Side-chain replacements in a minibinder against L-threonylcarbamoyladenylate synthase

The target is bacterial L-threonylcarbamoyladenylate synthase.

Target sequence: MNGPADLARCLAAGEAVLFPTDTLPALACRPAVAALLWRLKQRPADKPLILMGADLPQLIEVLAVPWQQAWLEQARCSWPGAVTLVLPITGALTDHLHPGGTSLGLRVPACERARELLRLSGPLATTSANRSGQPAATTAAEAARQFPGLARLEPLPWPPGSGQASTVLAWRGEERSDDPWAVLRPGATPAPGAGGA

Starting binder sequence: MHWTDSIMEFLLDLLADYPDEDLNAEERGLKDEIRRRIKAFLANAERATDAEKHAELAIVLRHYRELSQSFHARMQ

This is the structural model for those sequences.
């Protein structure tokens, strides 16, 4: 009963939901209520959340900011995939997902189950499905144990992810043409090309 | 080049991710309309105001979303 349309309705009602990705299961909500995720995880609200979208055009539509050509090229090489791009984007979404910060992490996951949901819900604030200090969930059962009462995407079982967080690339600037991206976190091992649209 | 121009060129290239043989007739119509709007946008880019560019980009992105939603709903 918790197909993508059902979860999209939960999200529209301001609830958090659980769904699989190609890395780790996600705990997610609409960006405007992102504070809910910090409360559910029982952690300080100083750790940024990731904006996850169904495809790059969806992220462009919601952000409505100048996108540099280099960002578009990196996104096409990385997404769908296990890569988070951290871009110097400010605005309302950054204020919700990264309070007090001047950058926003973005991702289009390789998991088709996640993208089906995201096409219906729009982009979501996401984080790993675990309470602070606990290991990230890797299965739907583990996620439900840590967050009882939250809707989780059906059907079960979820396809397995890598069990490792995404690789995080941060934009350093156009003047750094030989190495314009910093690797903030080496991550999951699926080839970047596996995320091609 | 205005940043919307770069996005429009990128979106034009991205239409290759929806090959005609995978689309039904309605979806091919959406793809053709997206292409037509992008080409008209780029042809008028030096004369268009920023507000006009932002409005047209929003329309193109909405049509792209409609194409993507229709195509992927059929894949169920």
């Amino acid at each position: 009963m918790n197909g993508p349309a059902d979860l999209a309705r939960c999200l529209a009602a301001g609830e958090a939901v659980l769904f699989p990705t190609d890395t780790l299961p996600a705990l997610a909500c609409r960006p405007a209520v992102a504070a809910l995720l910090w409360r559910l995880k029982q952690r300080p609200a100083d750790k940024p959340l990731i904006l996850m979208g169904a495809d790059l055009p969806q992220l462009i539509e919601v952000l409505a900011v100048p996108w540099q050509q280099a960002w578009l090229e990196q996104a096409r090489c990385s997404w769908p995939g296990a890569v988070t791009l951290v871009l110097p984007i400010t605005g309302a979404l950054t204020d919700h997902l990264h309070p007090g910060g001047t950058s926003l992490g973005l991702r289009v996951p390789a998991c088709e189950r996640a993208r089906e949901l995201l096409r219906l819900s729009g982009p979501l604030a996401t984080t790993s499905a675990n309470r602070s200090g606990q290991p990230a969930a890797t299965t739907a059962a583990e996620a439900a144990r840590q967050f009882p009462g939250l809707a989780r995407l059906e059907p079960l079982p979820w396809p397995p992810g890598s069990g490792q967080a995404s690789t995080v690339l941060a934009w350093r600037g156009e003047e750094r043409s030989d190495d314009p991206w910093a690797v903030l976190r080496p991550g999951a091992t699926p080839a970047p090309g596996a995320g091609g649209a | 080049m205005h940043w919307t121009d770069s996005i429009m060129e990128f979106l034009l290239d991205l239409l290759a991710d929806y090959p005609d043989e995978d689309l039904n007739a309605e979806e091919r119509g959406l793809k053709d309309e997206i292409r037509r709007r992008i080409k008209a946008f780029l042809a008028n880019a030096e004369r268009a105001t920023d507000a006009e560019k932002h409005a047209e980009l929003a329309i193109v992105l909405r049509h792209y979303r409609e194409l993507s939603q229709s195509f992927h709903a059929r894949m169920q």

All structures and effects on binding described here are computed predictions, not measurements.

1. Binder His72 rests against target Arg119. What does p.His72Gln do? Prediction: The candidate is predicted to bind far worse. It cannot be placed reliably on the target, so its contacts offer no explanation.

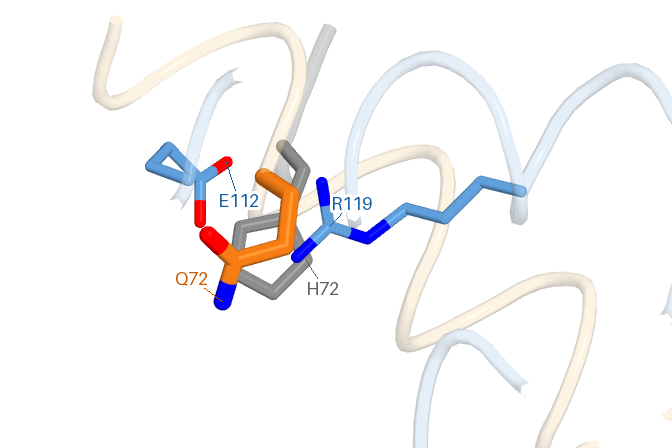
The replacement p.His72Gln near target Glu112 and Arg119, with the old side chain gray, the new one orange and target residues blue. The close-ups each come from a single predicted structure, whose polar contacts are dashed; the text goes by what most predictions agree on, which may be fewer bonds.

2. Binder Trp3 touches target Val65 and Pro66, Ile7 meets target Ile60 and Trp67, Phe10 meets target Leu56 and Arg76, and Ser68 grazes the surface. What follows from p.Trp3Glu, p.Ile7Thr, p.Phe10Tyr and p.Ser68Thr together? Prediction: The set is predicted to be tolerated, without gain, so the starting design remains the baseline. Glu3 lies along target Pro66 to Gln68, Thr7 hydrogen-bonds to the target's Trp67 backbone, and Tyr10 adds target Leu72, perhaps offsetting lost hydrophobic bulk.

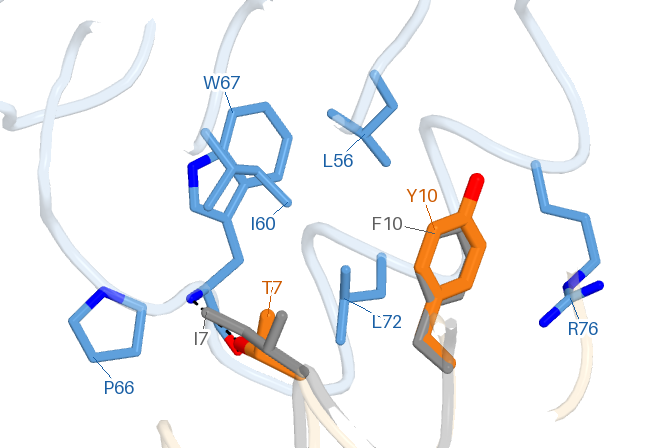
The replacements p.Ile7Thr and p.Phe10Tyr with target Leu56, Ile60, Trp67 and Arg76.

3. Suppose p.Trp3Met, at target Val65 and Pro66, accompanies p.His72Glu, at target Arg119. What happens? Prediction: Predicted affinity decreases. Met3 shifts to target Pro66 through Gln68, while Glu72 forms a salt bridge with target Arg119 but sits near target Glu116. Charge repulsion or the missing tryptophan ring could be responsible.

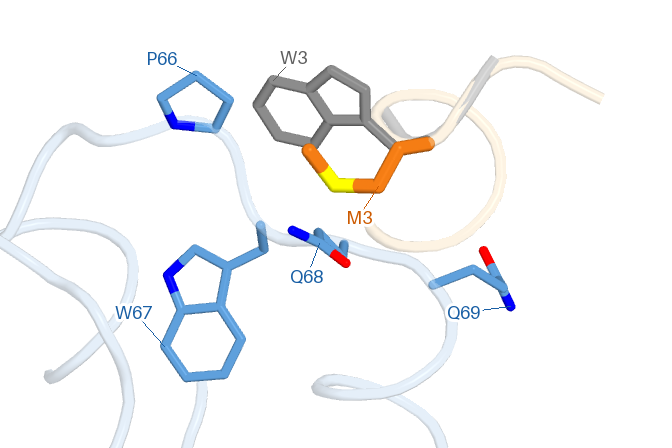
The replacement p.Trp3Met beside target Pro66 to Gln69, with the old binder overlaid on the new pose.

4. Binder Tyr64 lies against target Pro57. How does p.Tyr64Arg fare? Prediction: Predicted affinity increases greatly, and this candidate becomes the baseline. Arg64 keeps the proline contact and forms a salt bridge with target Asp55, so its long, positively tipped chain probably suits both neighbors. Binder Asp13 also gains a bridge to target Arg76.

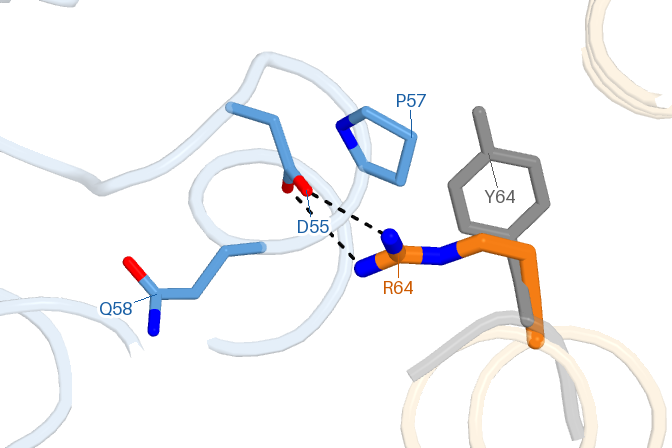
The replacement p.Tyr64Arg with target Asp55, Pro57 and Gln58.

5. Binder Ser6 hydrogen-bonds to target Gln69, and Ser68 skims target Asp55 and Arg119. What about p.Ser6Ile with p.Ser68Tyr? Prediction: The pair is predicted to be damaging. Ile6 touches target Gln69 and Leu72, while Tyr68 hydrogen-bonds to target Gln58 and meets target Arg119. These gains may not repay the losses, which include the serine's hydrogen bond and binder Asp13's salt bridge.

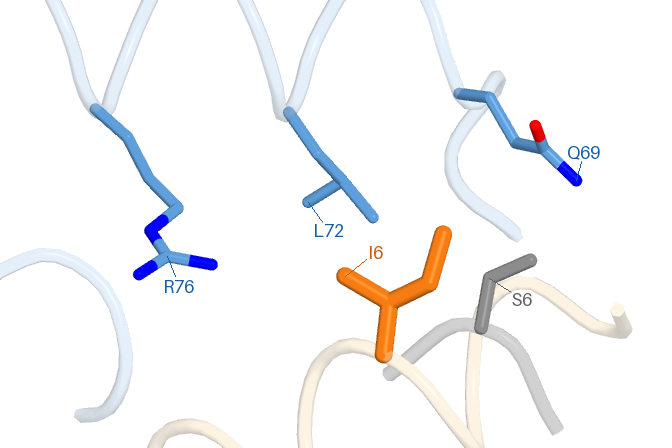
The replacement p.Ser6Ile with target Gln69, Leu72 and Arg76.

6. Binder Phe10 covers target Leu56, Pro57, Ile60 and Arg76. What if p.Phe10Tyr comes with p.Ser6Ala, at the serine bonded to target Gln69? Prediction: This candidate is predicted to bind better, and both replacements carry forward. Tyr10 exchanges target Ile60 for Leu72, which Ala6 only brushes. The ring may sit more favorably, though neither replacement is tested alone.

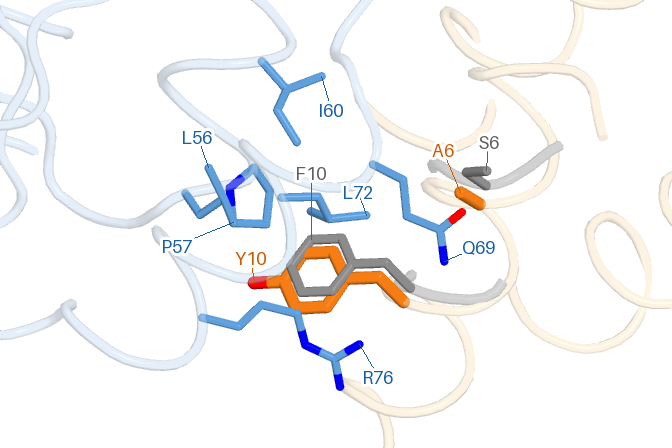
The replacements p.Phe10Tyr and p.Ser6Ala with target Leu56, Gln69, Leu72 and Arg76.

7. Binder Trp3, Ala6 and Ile7 face the target patch around Pro66, Leu72 and Ile60, while Arg64 pairs with target Asp55. How do p.Trp3Tyr, p.Ala6Leu, p.Ile7Met and p.Arg64Val fare? Prediction: Predicted affinity decreases sharply. Tyr3 and Met7 keep their predecessors' partners, and Leu6 meets target Gln69 and Leu72. Val64 retains only target Pro57, making the lost salt bridge a plausible but unisolated cause.

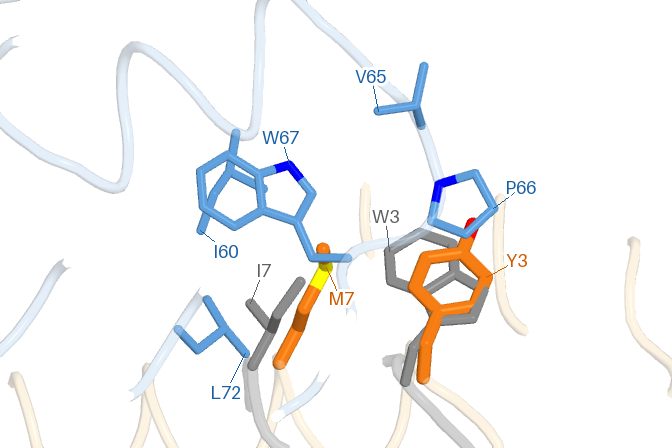
The replacements p.Ile7Met and p.Trp3Tyr with target Ile60, Val65, Pro66 and Trp67.

8. Binder Ala6 brushes target Leu72, Ile7 meets target Ile60 and Trp67, Asp13 pairs with target Arg76, and loop residue Tyr18 has no lasting partner. What comes of p.Ala6Ser, p.Ile7Met, p.Asp13Glu and p.Tyr18Phe? Prediction: The set is predicted to be advantageous and becomes the baseline. Ser6 regains its bond to target Gln69, Met7 reaches target Leu56, Pro57 and Ile60, Glu13 keeps the bridge, and Phe18 stays unengaged. Binder Trp3 now meets target Ile60 and Trp67, hydrogen-bonding to the latter's backbone, which suggests a better-seated first helix.

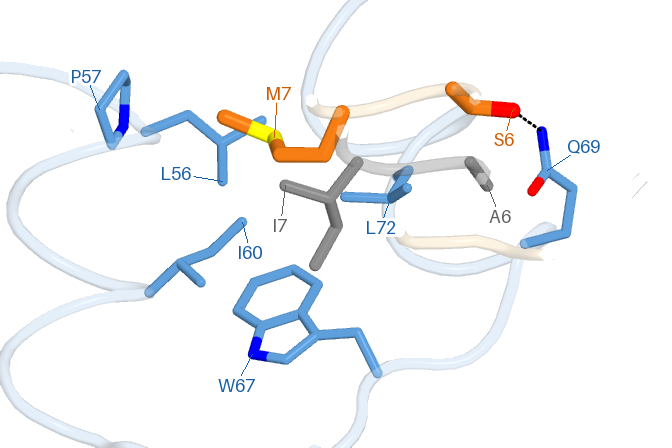
The replacements p.Ile7Met and p.Ala6Ser with target Leu56, Pro57, Ile60 and Gln69.

9. Binder Met7 sits on target Leu56, Pro57 and Ile60, and Arg64 bridges to target Asp55. What do p.Met7Gln and p.Arg64Asn do? Prediction: The candidate is predicted to bind much worse, and no dependable arrangement emerges. Neutral amides presumably supply neither the hydrophobic surface nor the charge.

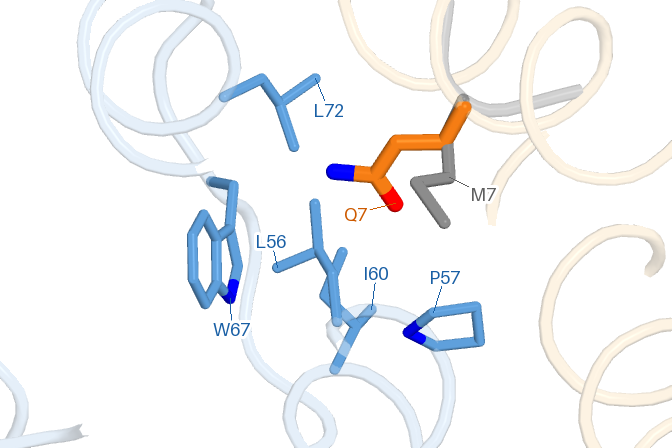
The replacement p.Met7Gln, overlaid on the earlier pose, with target Leu56, Pro57 and Ile60.

10. Binder Leu11 touches target Pro57, Leu61 spans target Pro57, Ile60 and Glu61, Arg65 pairs with that glutamate, and His72 meets target Arg119. What about p.Leu11Ile, p.Leu61Phe, p.Arg65Glu and p.His72Met? Prediction: Together they are predicted to be severely damaging. Ile11 and Phe61 keep the same partners, and Met72 adds target Glu116 and Leu120. Glu65 puts negative charge beside target Glu61, which probably contributes.

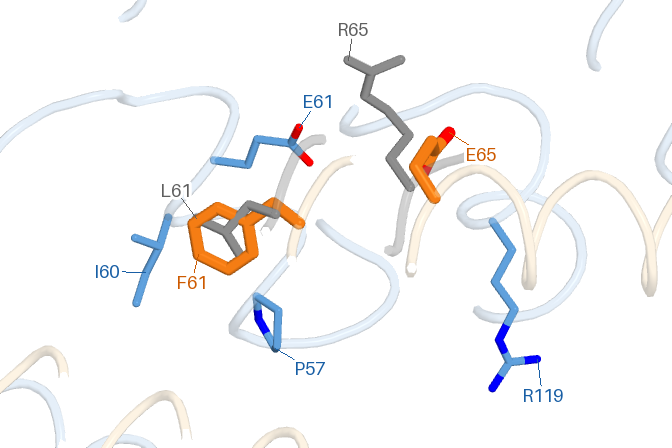
The replacements p.Leu61Phe and p.Arg65Glu with target Pro57, Ile60 and Glu61.

11. Binder Trp3 nestles among target Ile60, Pro66, Trp67 and Leu72. Binder Leu11 meets target Pro57, Glu13 pairs with target Arg76, and Ala73 grazes target Leu120. What follows from p.Trp3Met, p.Leu11Ile, p.Glu13Ser and p.Ala73Val? Prediction: Predicted affinity decreases steeply. Met3 moves to target Trp67 through Gln69, Ile11 scarcely reaches the proline, Ser13 loses the bridge, and Val73 stays marginal. Several losses may add up.

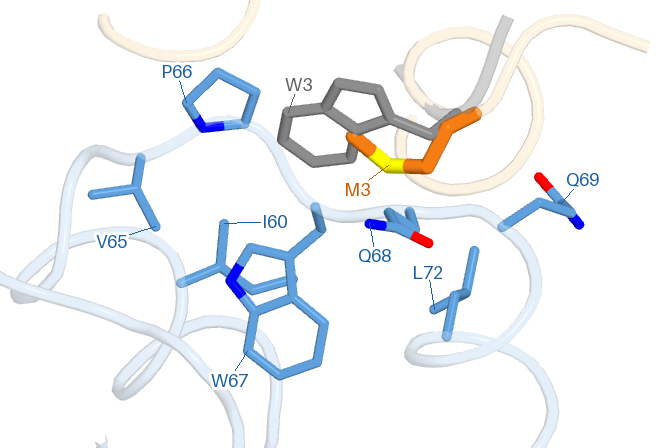
The replacement p.Trp3Met with target Ile60, Val65 to Gln69, and Leu72.

12. Binder Met7 contacts target Leu56, Pro57 and Ile60. What does p.Met7Ile do alone? Prediction: This candidate is predicted to bind worse. Ile7 touches target Ile60 and Trp67, while binder Trp3 loses its hydrogen bond and its hold on target Ile60 and Leu72. Position 7 seems to influence how the tryptophan sits.

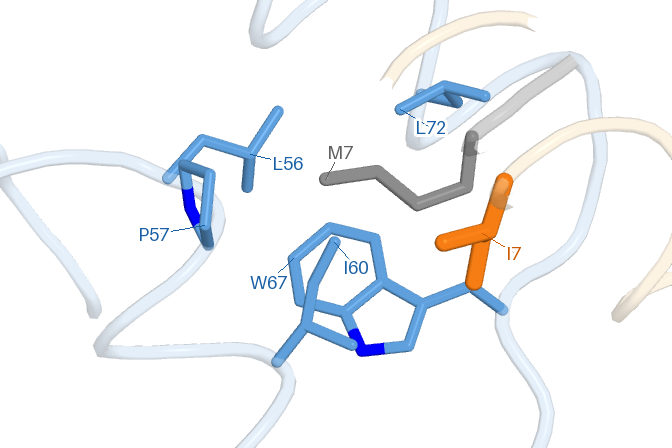
The replacement p.Met7Ile with target Leu56, Pro57, Ile60 and Trp67.

13. Binder Arg62 only just reaches target Glu61. How does p.Arg62Met fare? Prediction: Predicted affinity is essentially unchanged, and the baseline stays. Met62 is equally peripheral, so charge here probably matters little.

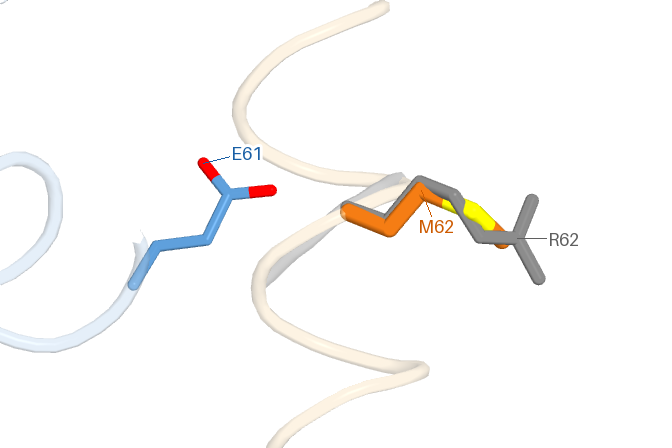
The replacement p.Arg62Met with target Glu61.

14. Binder Trp3 touches target Ile60, Pro66, Trp67 and Leu72, and bonds to the Trp67 backbone. What about p.Trp3Met by itself? Prediction: It is predicted to be highly damaging. Met3 meets target Trp67 through Gln69 and Leu72, giving up Ile60, Pro66 and the hydrogen bond. A thin, flexible chain apparently cannot stand in for the broad ring in this baseline.

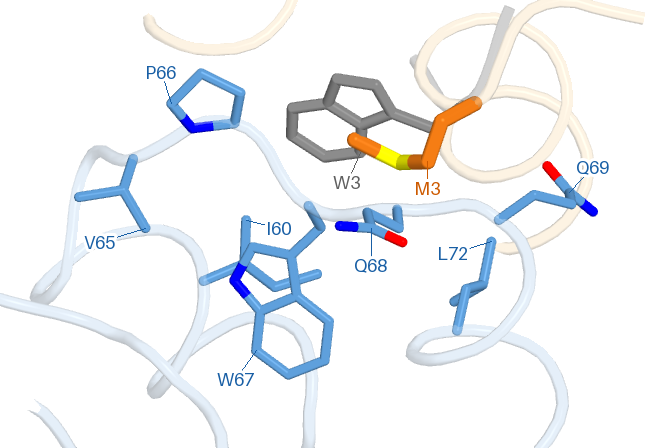
The replacement p.Trp3Met with target Ile60, Pro66, Trp67 and Leu72.

15. Binder Met7 lies on target Leu56, Pro57 and Ile60, and Tyr10 on target Leu56 and Arg76. What comes of p.Met7Val with p.Tyr10Glu? Prediction: The pair is predicted to be tolerated, leaving the baseline in place. Val7 touches target Ile60 and Leu72, and Glu10 takes over the bridge to target Arg76 from binder Glu13. Binder Trp3 loses its hydrogen bond but keeps its packing, possibly explaining the contrast with isoleucine at position 7.

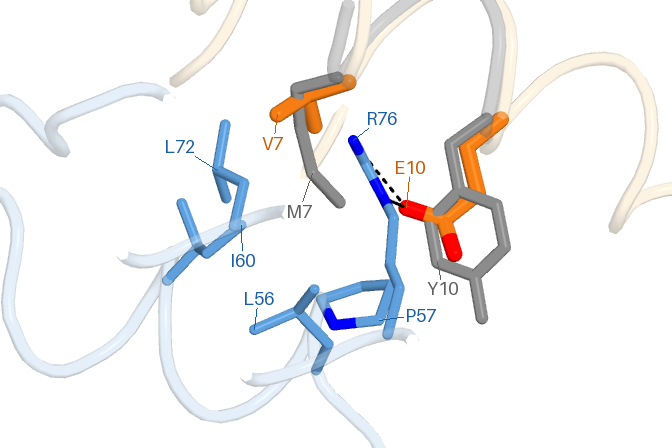
The replacements p.Met7Val and p.Tyr10Glu with target Leu56, Ile60, Leu72 and Arg76.

16. And what does p.Tyr10Glu do alone, where the ring meets target Leu56 and Arg76? Prediction: The candidate is predicted to bind about equally well and is not carried forward. Target Arg76 again trades binder Glu13 for Glu10 and gains a hydrogen bond from binder Ser6, which may compensate for the lost ring.

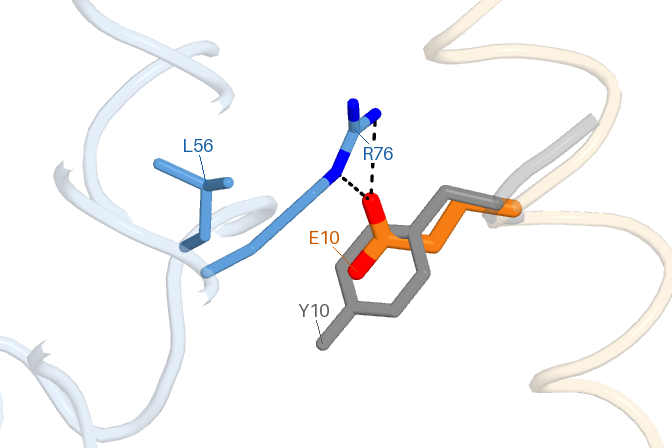
The replacement p.Tyr10Glu with target Leu56 and Arg76.

17. Binder Leu11 and His54 touch target Pro57 and Pro66 respectively, while binder Glu13 and Arg65 bridge to target Arg76 and Glu61. What do p.Leu11Trp, p.Glu13Asp, p.His54Met and p.Arg65Tyr do? Prediction: Predicted affinity decreases greatly. The binder sits differently and both bridges vanish. Trp11 meets target Ile60 and Glu61, Met54 target Leu72 and Glu73, and Tyr65 target Val65 and Pro66. The larger rings may not fit the earlier arrangement.

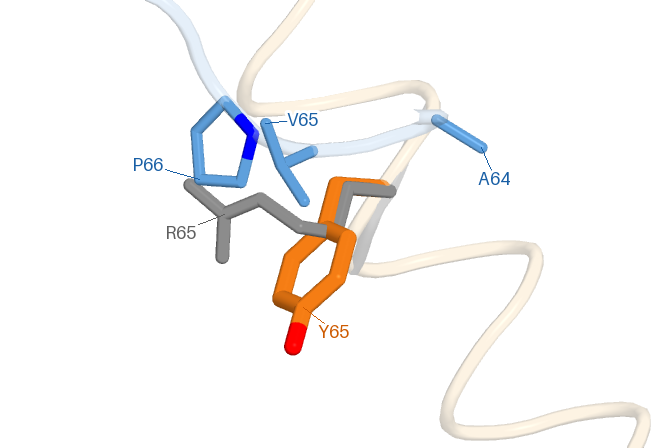
The replacement p.Arg65Tyr beside target Ala64, Val65 and Pro66, with the old binder overlaid on the new pose.

The best design is candidate 8, predicted to bind far better than the start. It carries p.Ile7Met, p.Phe10Tyr, p.Asp13Glu, p.Tyr18Phe and p.Tyr64Arg.

Final binder sequence: MHWTDSMMEYLLELLADFPDEDLNAEERGLKDEIRRRIKAFLANAERATDAEKHAELAIVLRHRRELSQSFHARMQ

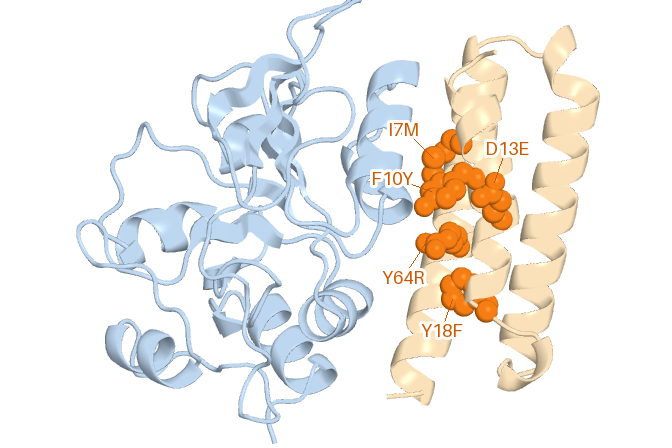
The final complex, with the target pale blue, the binder pale orange and side chains that differ from the start as orange spheres.

The predictions favor a binder that covers the target's hydrophobic Leu56, Pro57, Ile60, Pro66 and Trp67 and matches the surrounding charges. On the binder's first helix, single replacements support tryptophan over methionine at position 3 and methionine over isoleucine at 7. Binder Leu11 and Leu14 cover target Pro57, position 10 accepts an aromatic ring or glutamate, and an acid at 10 or 13 pairs with target Arg76.

On the third helix, the predictions favor Arg64 facing target Asp55 and His72 against target Arg119, with less direct support for Leu61 and Arg65 around target Glu61. They disfavor glutamine at binder position 72 and, judging only from combined replacements, removing the charge at 64, placing acids beside target Glu61 or Glu116, and putting bulky rings at 11 and 65.